The starting design is a 77-residue helical minibinder that lays its first two helices against a fibroblast growth factor from the insect group Cucujiformia (possibly just one domain of the protein).

Target: MDDGRPFGNKMQLFCQNNYNLTIKPDGEVLGTGDDTDENSHIEITPGDGPGRVRIHGVNSNLYLCFCSDGKLYGECDPSNEATIFIENFLGLYTTYASSVFPEWYVGIKKNGLPKPGYKTKLGQKATRFLPRRLT

Starting binder: DEEDEEEEEEIEYYEKQLEKLMRAAREFFETVSAEDRAEFREQVRFLFNYVFNQMSNRGAAPAFRRRYRRRFRELIR

Predicted starting complex, target first:
């Protein structure tokens, strides 16, 4: 079926801590150093306004989401408000703030585990992502 | 009306993102080594296309896109 869209926003979101943001089919979110990991293939899809996006794991068909306890997970229901993030540029990097928990940013720690939202703040390397093309 | 205000807000948003991206790219291009320039240029082109794809999904005015596409080409020469 042809939906009329010429190209998607398929990419990897490469954290400044040297991991690709990864959403596994079981809902686990982490960073991987393996650039060939299909669970790190991301599509940014439109949210409910300019600068508001959803982060879609293409292989898992799950959307990045914050739980109220601060944990990132893969959500199957994109109508969940916590799947919407506010995207901003910081240099050549992008940052993703939760639309529901505004002080929480998507982040990957130096050990590859997701950073709890309540431990994040703008300016940390963990919260800076480079959208880069799939090779 | 509300439709006009929403269109203006979307154009303003994308204009701000493109200006941020262009400024950052210009600054980094001046410091990138000669051996990394080709890869840097391709990454910046990807980022501009990323923003242009968001604009296309929201219907941003063609003249606005054409103006920034020209400025982008001059930047990455």
């Amino acid at each position: 079926m042809d939906d009329g869209r010429p190209f998607g926003n398929k990419m990897q979101l490469f954290c400044q801590n040297n991991y690709n943001l990864t959403i596994k089919p079981d809902g686990e979110v982490l960073g991987t150093g393996d650039d060939t990991d299909e669970n790190s293939h991301i599509e940014i899809t439109p949210g409910d306004g300019p600068g508001r996006v959803r982060i879609h794991g293409v292989n898992s068909n799950l959307y990045l989401c914050f739980c109220s306890d601060g944990k990132l997970y893969g959500e199957c229901d994109p109508s969940n408000e916590a799947t919407i993030f506010i995207e901003n540029f910081l240099g050549l990097y992008t940052t993703y703030a939760s639309s529901v928990f505004p002080e929480w940013y998507v982040g990957i720690k130096k050990n590859g585990l997701p950073k709890p939202g309540y431990k994040t703040k703008l300016g940390q390397k963990a919260t800076r992502f480079l959208p880069r093309r799939l090779t | 009306d509300e439709e006009d205000e929403e269109e203006e807000e979307e154009i303003e948003y994308y204009e701000k993102q493109l200006e941020k991206l262009m400024r950052a790219a210009r600054e980094f291009f001046e410091t990138v080594s000669a051996e990394d320039r080709a890869e840097f240029r391709e990454q910046v082109r990807f980022l501009f296309n990323y923003v242009f794809n968001q604009m296309s999904n929201r219907g941003a005015a063609p003249a606005f896109r054409r103006r920034y596409r020209r400025r982008f080409r001059e930047l990455i020469r």

Helix 1 runs past the target's Pro50, Phe89 and Leu92. Helix 2 also touches those residues, reaches the target's strand from Leu130 to Arg133, and hydrogen-bonds to its Glu87 through the binder's Tyr50 and Gln54. All structures here, and all verdicts on whether binding improves, are computed rather than measured.

## Design 1

The binder is changed by Leu21Met + Leu47Trp, and predicted binding weakens. Met21 moves from the target's Phe89 to Leu92. Trp47 hydrogen-bonds to the backbone of that leucine but gives up Leu47's contact with the target's Pro131. The pose shifts and helix 1 loses the target's Pro50 and Gly51, suggesting the indole is too bulky. The starting design remains the current lead.

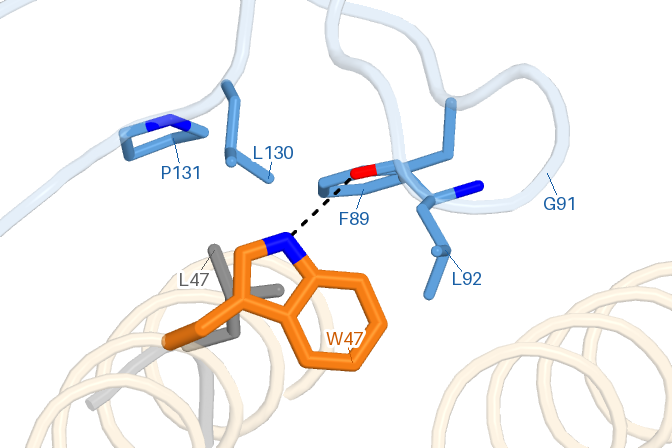
Leu47Trp near Phe89, Leu92 and Pro131, with the old side chain gray, the new one orange and target residues blue. Throughout, dashed lines are the polar contacts of just the one model drawn; a bond that most other predictions lack is treated as absent in the text.

## Design 2

Lys20Glu + Phe40Val + Tyr50Asp is predicted to fall far short of the current lead. No reliable pose emerges. Tyr50 normally packs against the target's Met11 and Ile44 and hydrogen-bonds to its Glu87. Aspartate would remove that packing and bring a negative charge toward the glutamate, making it a plausible culprit among the three.

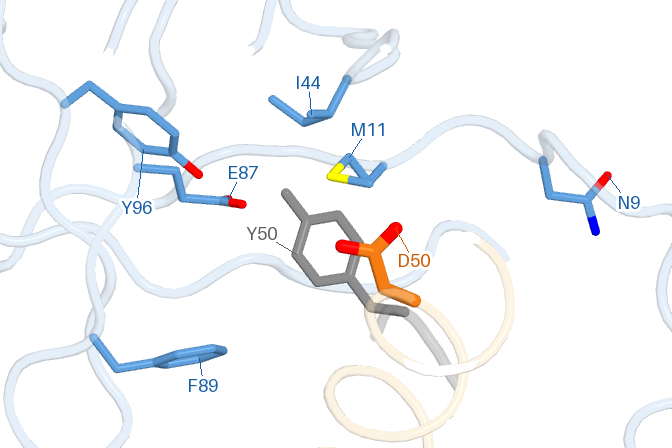
Tyr50Asp beside the target's Met11, Ile44 and Glu87.

## Design 3

With Asn49Gln + Ser56Asn, the binder is expected to bind more strongly than the current lead. Neither old residue has a steady contact. The longer Gln49 just reaches the target's Arg133, Asn56 hydrogen-bonds to its Asp2, and the binder's Asn57 picks up the target's Pro46. These added contacts probably help, and this design takes the lead.

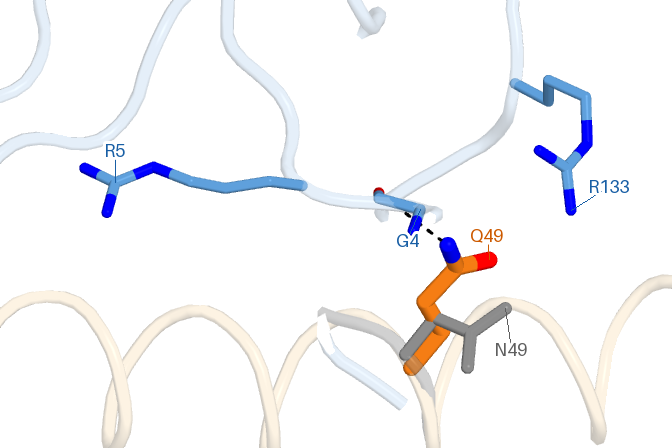
Asn49Gln near the target's Arg5 and Arg133.

## Design 4

Gln49Lys + Tyr50Leu + Asn53Leu brings a predicted loss in affinity. Lys49 packs on the target's Phe7 but puts a positive charge close to its Arg133. Leu50 keeps the target's Met11 and Pro131 while losing Ile44 and the Glu87 hydrogen bond. Both leucines now touch the target's Asn9, apparently too little compensation, and the current lead stands.

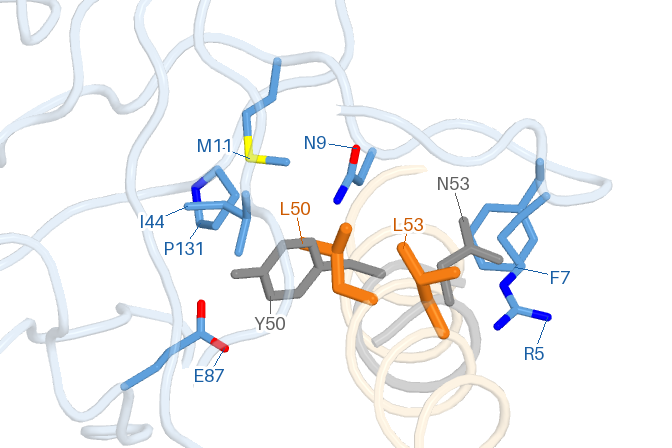
Tyr50Leu and Asn53Leu near the target's Asn9, Met11 and Glu87.

## Design 5

Introducing Tyr50Asp + Asn53Ser sharply lowers predicted affinity. Again no dependable pose is found. The binder's Asn53 has no steady contact in the current lead, so suspicion falls mainly on trading Tyr50's ring and hydroxyl for a short acid.

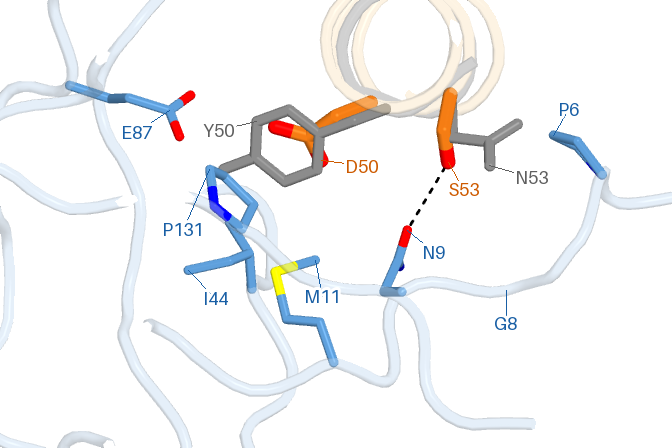
Tyr50Asp and Asn53Ser near the target's Asn9, Ile44 and Glu87.

## Design 6

The substitutions are Lys20Leu + Leu21Met + Phe72Glu, and modelled binding suffers badly. Lys20 packs on the target's Phe89 and hydrogen-bonds to its backbone, whereas Leu20 does neither. Met21 keeps its predecessor's contact with that phenylalanine. Position 72, in helix 3, has no steady target contact either way, so any harm there would be indirect, perhaps through the binder's fold.

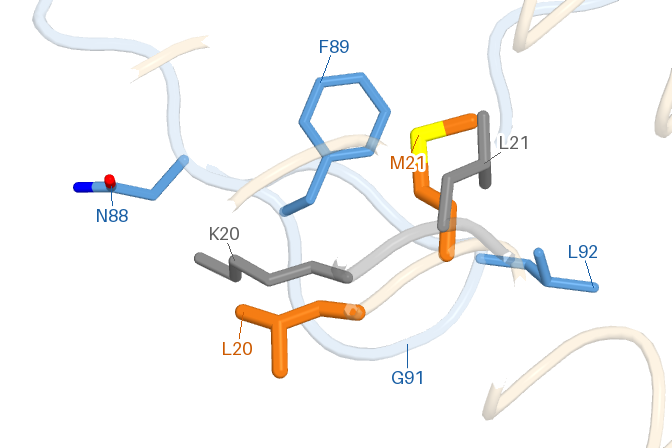
Lys20Leu and Leu21Met near the target's Asn88, Phe89 and Leu92.

## Design 7

Gln17Ala + Phe46Ile + Gln49Asp outperforms the current lead in the prediction. Asp49 forms a salt bridge with the target's Arg133, which glutamine only grazes. Ile46 covers the target's Leu130 and Arg132, in place of phenylalanine's spread over Met11 and Pro131 to Arg133.

The pose shifts, and the binder's Ala17, Tyr13 and Tyr14 all pack on the target's Phe89, with Tyr14 also hydrogen-bonding to its Glu87. Smaller side chains may allow this reseating, though no substitution is tested alone. All three are carried forward.

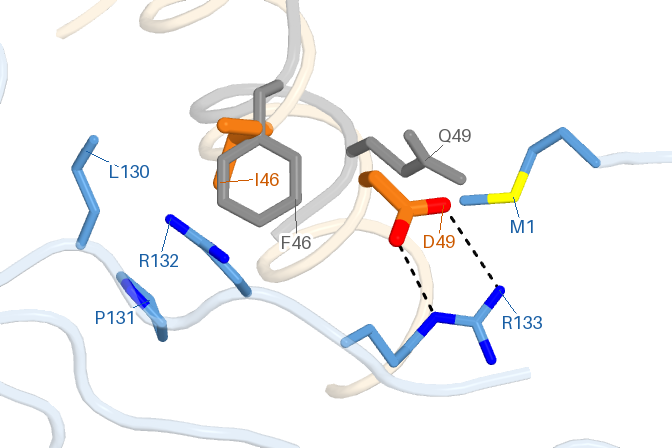
Phe46Ile and Gln49Asp by the target's Leu130 to Arg133, with the old binder laid onto the new pose.

## Design 8

Lys20Glu + Gln43Tyr + Leu47Phe + Arg58Gln is expected to bind much more weakly than the current lead. The complex cannot be modelled with confidence. Glutamate cannot donate Lys20's hydrogen bonds to the target's Asn88 and Phe89 backbone. Two new rings may also crowd the target's Leu92 and Leu130, and Arg58's contact with the target's Pro46 is put at risk.

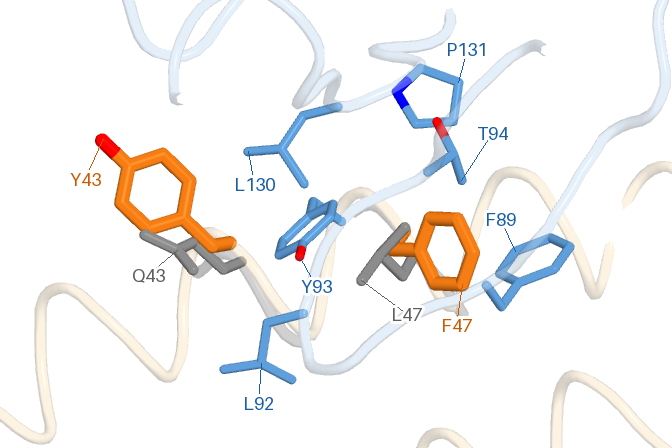
Gln43Tyr and Leu47Phe near the target's Leu92, Leu130 and Pro131, with the variant laid onto the earlier pose.

## Design 9

Tyr14Trp + Gln43Ile + Leu47Tyr + Val51Lys shows a large computed loss in affinity. There is no trustworthy pose to inspect. Trp14 lacks the hydroxyl that bonds to the target's Glu87, Lys51 puts a charge where valine meets its Phe89, and position 47 again receives a ring. Any of these could contribute.

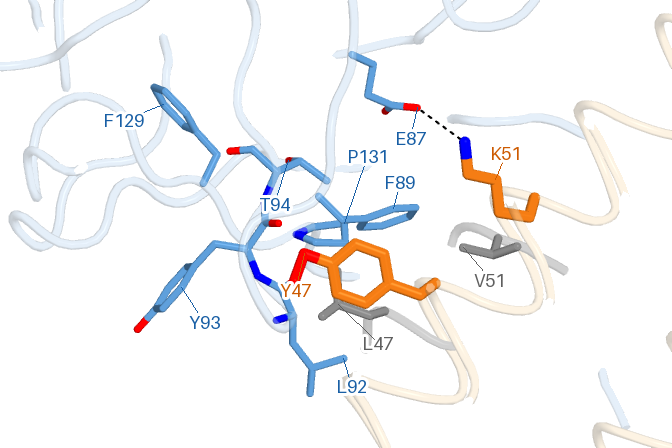
Leu47Tyr and Val51Lys near the target's Phe89, Leu92 and Pro131.

## Design 10

Introducing Asp4Thr + Glu9Ala + Phe40Ile + Val44Ala raises predicted affinity. Ile40 preserves phenylalanine's packing on the target's Leu92, while Ala44 touches it more lightly than valine and the binder's Gln43 now settles against it. Position 4 has no steady contact and position 9 still only skims the target's Pro50. These small changes do not clearly explain the gain, but the design becomes the current lead.

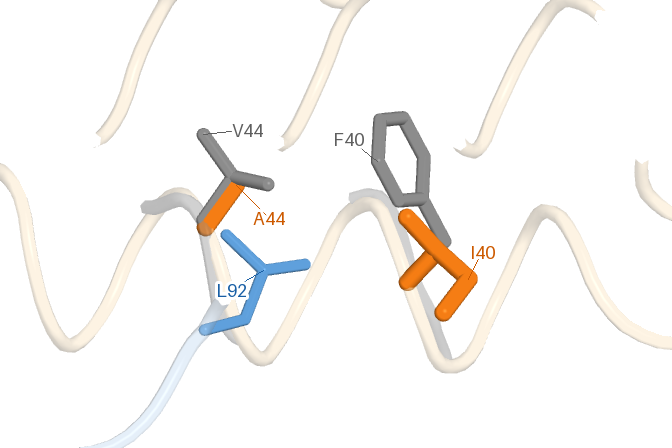
Phe40Ile and Val44Ala around the target's Leu92.

## Design 11

After Arg37Lys + Asp49Gln + Ala60Ser, predicted binding drops steeply. Gln49 still packs on the target's Arg133, but the salt bridge is gone. The pose shifts and the binder's Asn53 loses its hydrogen bond to the target's Asn9. Positions 37 and 60 have no steady contact before or after, which points to the missing charge.

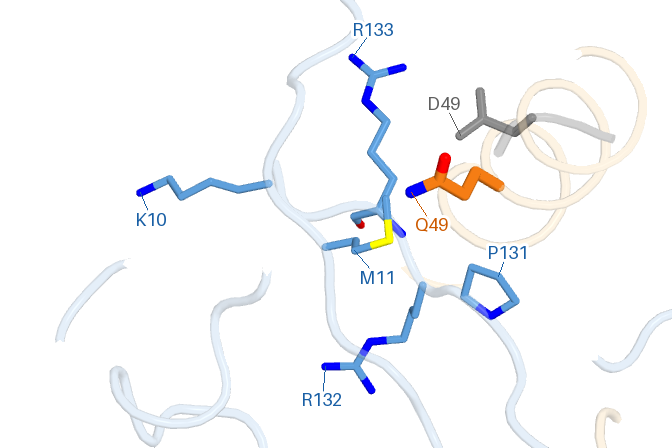
Asp49Gln beside the target's Arg132 and Arg133.

## Design 12

Glu10Arg + Asp49Gln is computed to trail the current lead by a wide margin. No credible pose results. Glu10 only brushes the target's loop around Pro50, so the repeated removal of the salt bridge to its Arg133 is a likely cause, although the charge reversal may add to it.

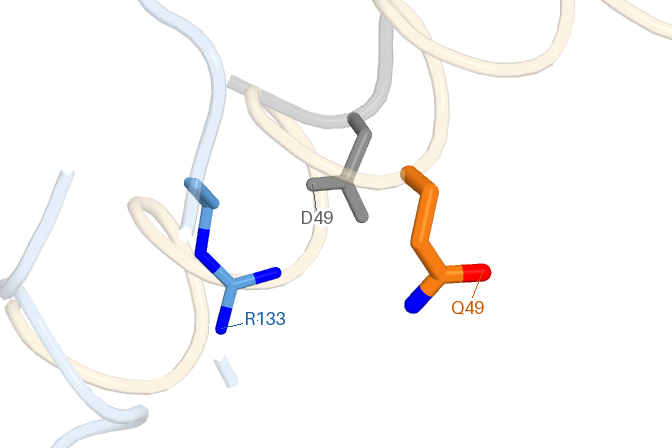
Asp49Gln by the target's Arg133, with the variant laid onto the earlier pose.

## Design 13

With Tyr13Val + Ile46Phe + Arg69Gln, expected binding is far weaker than the current lead's. The model finds no convincing placement. Valine is probably too short to span the target's Pro50, Gly51 and Phe89 as Tyr13 does, and it cannot make the side-chain hydrogen bond to the target's Glu87 backbone. Phe46 fits earlier designs but may not suit the shifted pose, while Arg69 has no steady contact to lose.

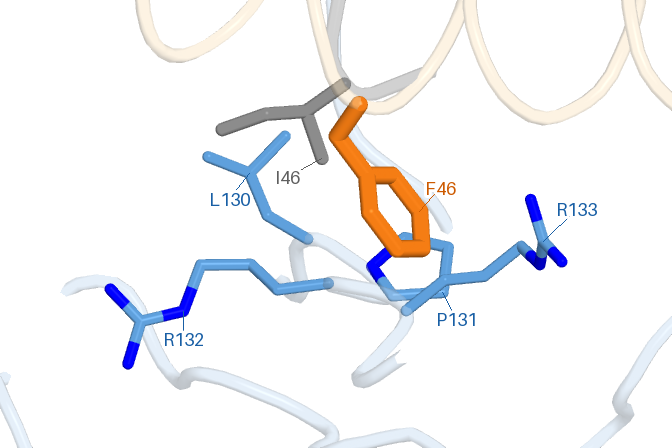
Ile46Phe by the target's Leu130 to Arg133, with the variant laid onto the earlier pose.

## Design 14

Ala25Ile + Phe28Pro + Ala44Ile + Asp49Ala gives a predicted decline in affinity. Ala49 lets go of the target's Arg133, and the binder's Asn53 stops packing on it. Pro28 loses phenylalanine's contact with the target's Leu92 and may distort helix 1. Both isoleucines reach that leucine only faintly, like the alanines they replace, so the current lead stays.

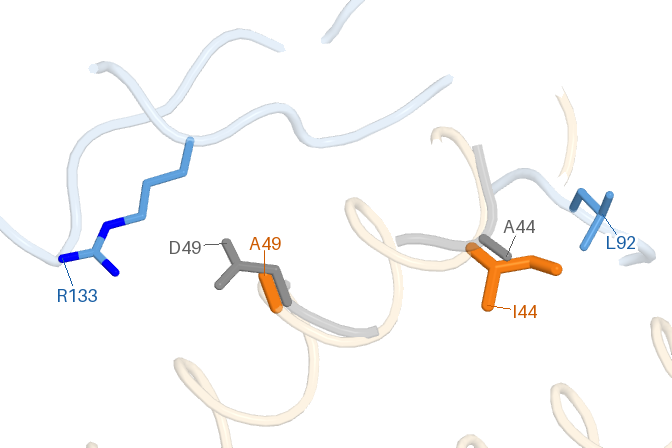
Ala44Ile and Asp49Ala with the target's Leu92 and Arg133.

## Design 15

Introducing Asn53Leu + Asn57Ala + Arg58Asn greatly lowers modelled affinity. No pose is well supported. In the current lead, Asn53 hydrogen-bonds to the target's Asn9 and Arg133, and Asn57 to its Asn9 and Phe7 backbone. Nonpolar side chains cannot make those bonds, which probably matters more than Arg58's glancing contact with the target's Pro46.

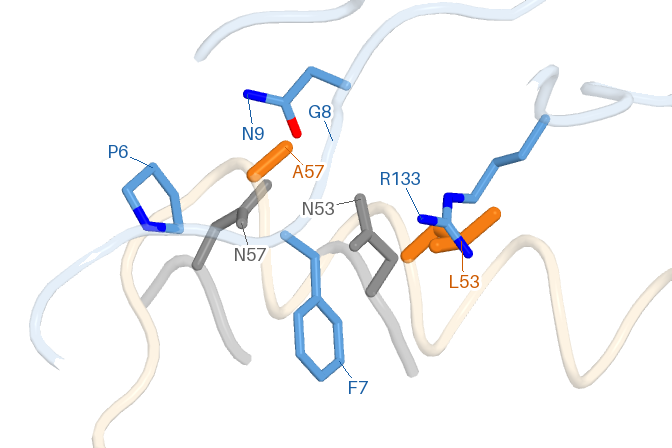
Asn53Leu and Asn57Ala near the target's Phe7, Asn9 and Arg133, with the variant laid onto the earlier pose.

## Design 16

The binder receives Gln43Leu + Val51Trp, and predicted binding is severely impaired. Its position on the target is unresolved. Tryptophan may be too large for the space where Val51 meets the target's Phe89. Leucine looks reasonable beside the target's Leu92, but every design replacing Gln43 does poorly, always alongside other substitutions.

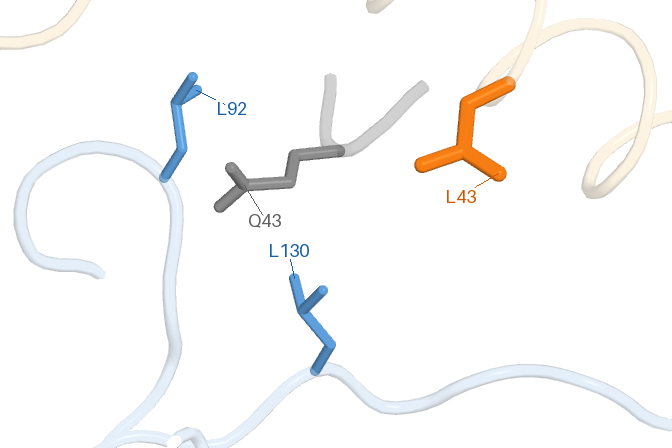
Gln43Leu near the target's Leu92 and Leu130, with the variant laid onto the earlier pose.

## What the target wants

The best overall is design 10, which has a confidently modelled interface and is predicted to bind far better than the start. It carries Asp4Thr + Glu9Ala + Gln17Ala + Phe40Ile + Val44Ala + Phe46Ile + Asn49Asp + Ser56Asn.

Final binder: DEETEEEEAEIEYYEKALEKLMRAAREFFETVSAEDRAEIREQARILFDYVFNQMNNRGAAPAFRRRYRRRFRELIR

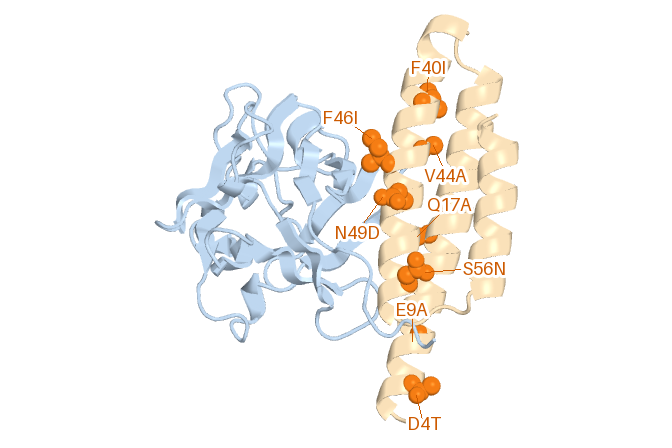
The final complex, with the target pale blue, the binder pale orange and side chains that differ from the start as orange spheres.

Substitutions always come in groups, so preferences at single positions are inferences. The predictions favor tyrosines at binder positions 13, 14 and 50, which pack on the target's Phe89 and hydrogen-bond to the backbone or side chain of its Glu87. Compact nonpolar residues suit the neighboring surface, with the binder's Ala17 and Val51 on Phe89, and its Ile40, Ile46 and Leu47 across the target's Leu92 and Leu130 to Arg132. The binder's Phe28 and Gln43 also rest on that Leu92.

Around this patch, the predictions favor matched polar groups. The binder's Asp49 pairs with the target's Arg133, its Lys20 bonds to the target's Asn88 and Phe89 backbone, and its Asn53 and Asn57 bond to the target's Asn9.

In the binder, they argue against rings at 47, bulk or charge at 51, an acid at 20 or 50, and giving up the negative charge at 49.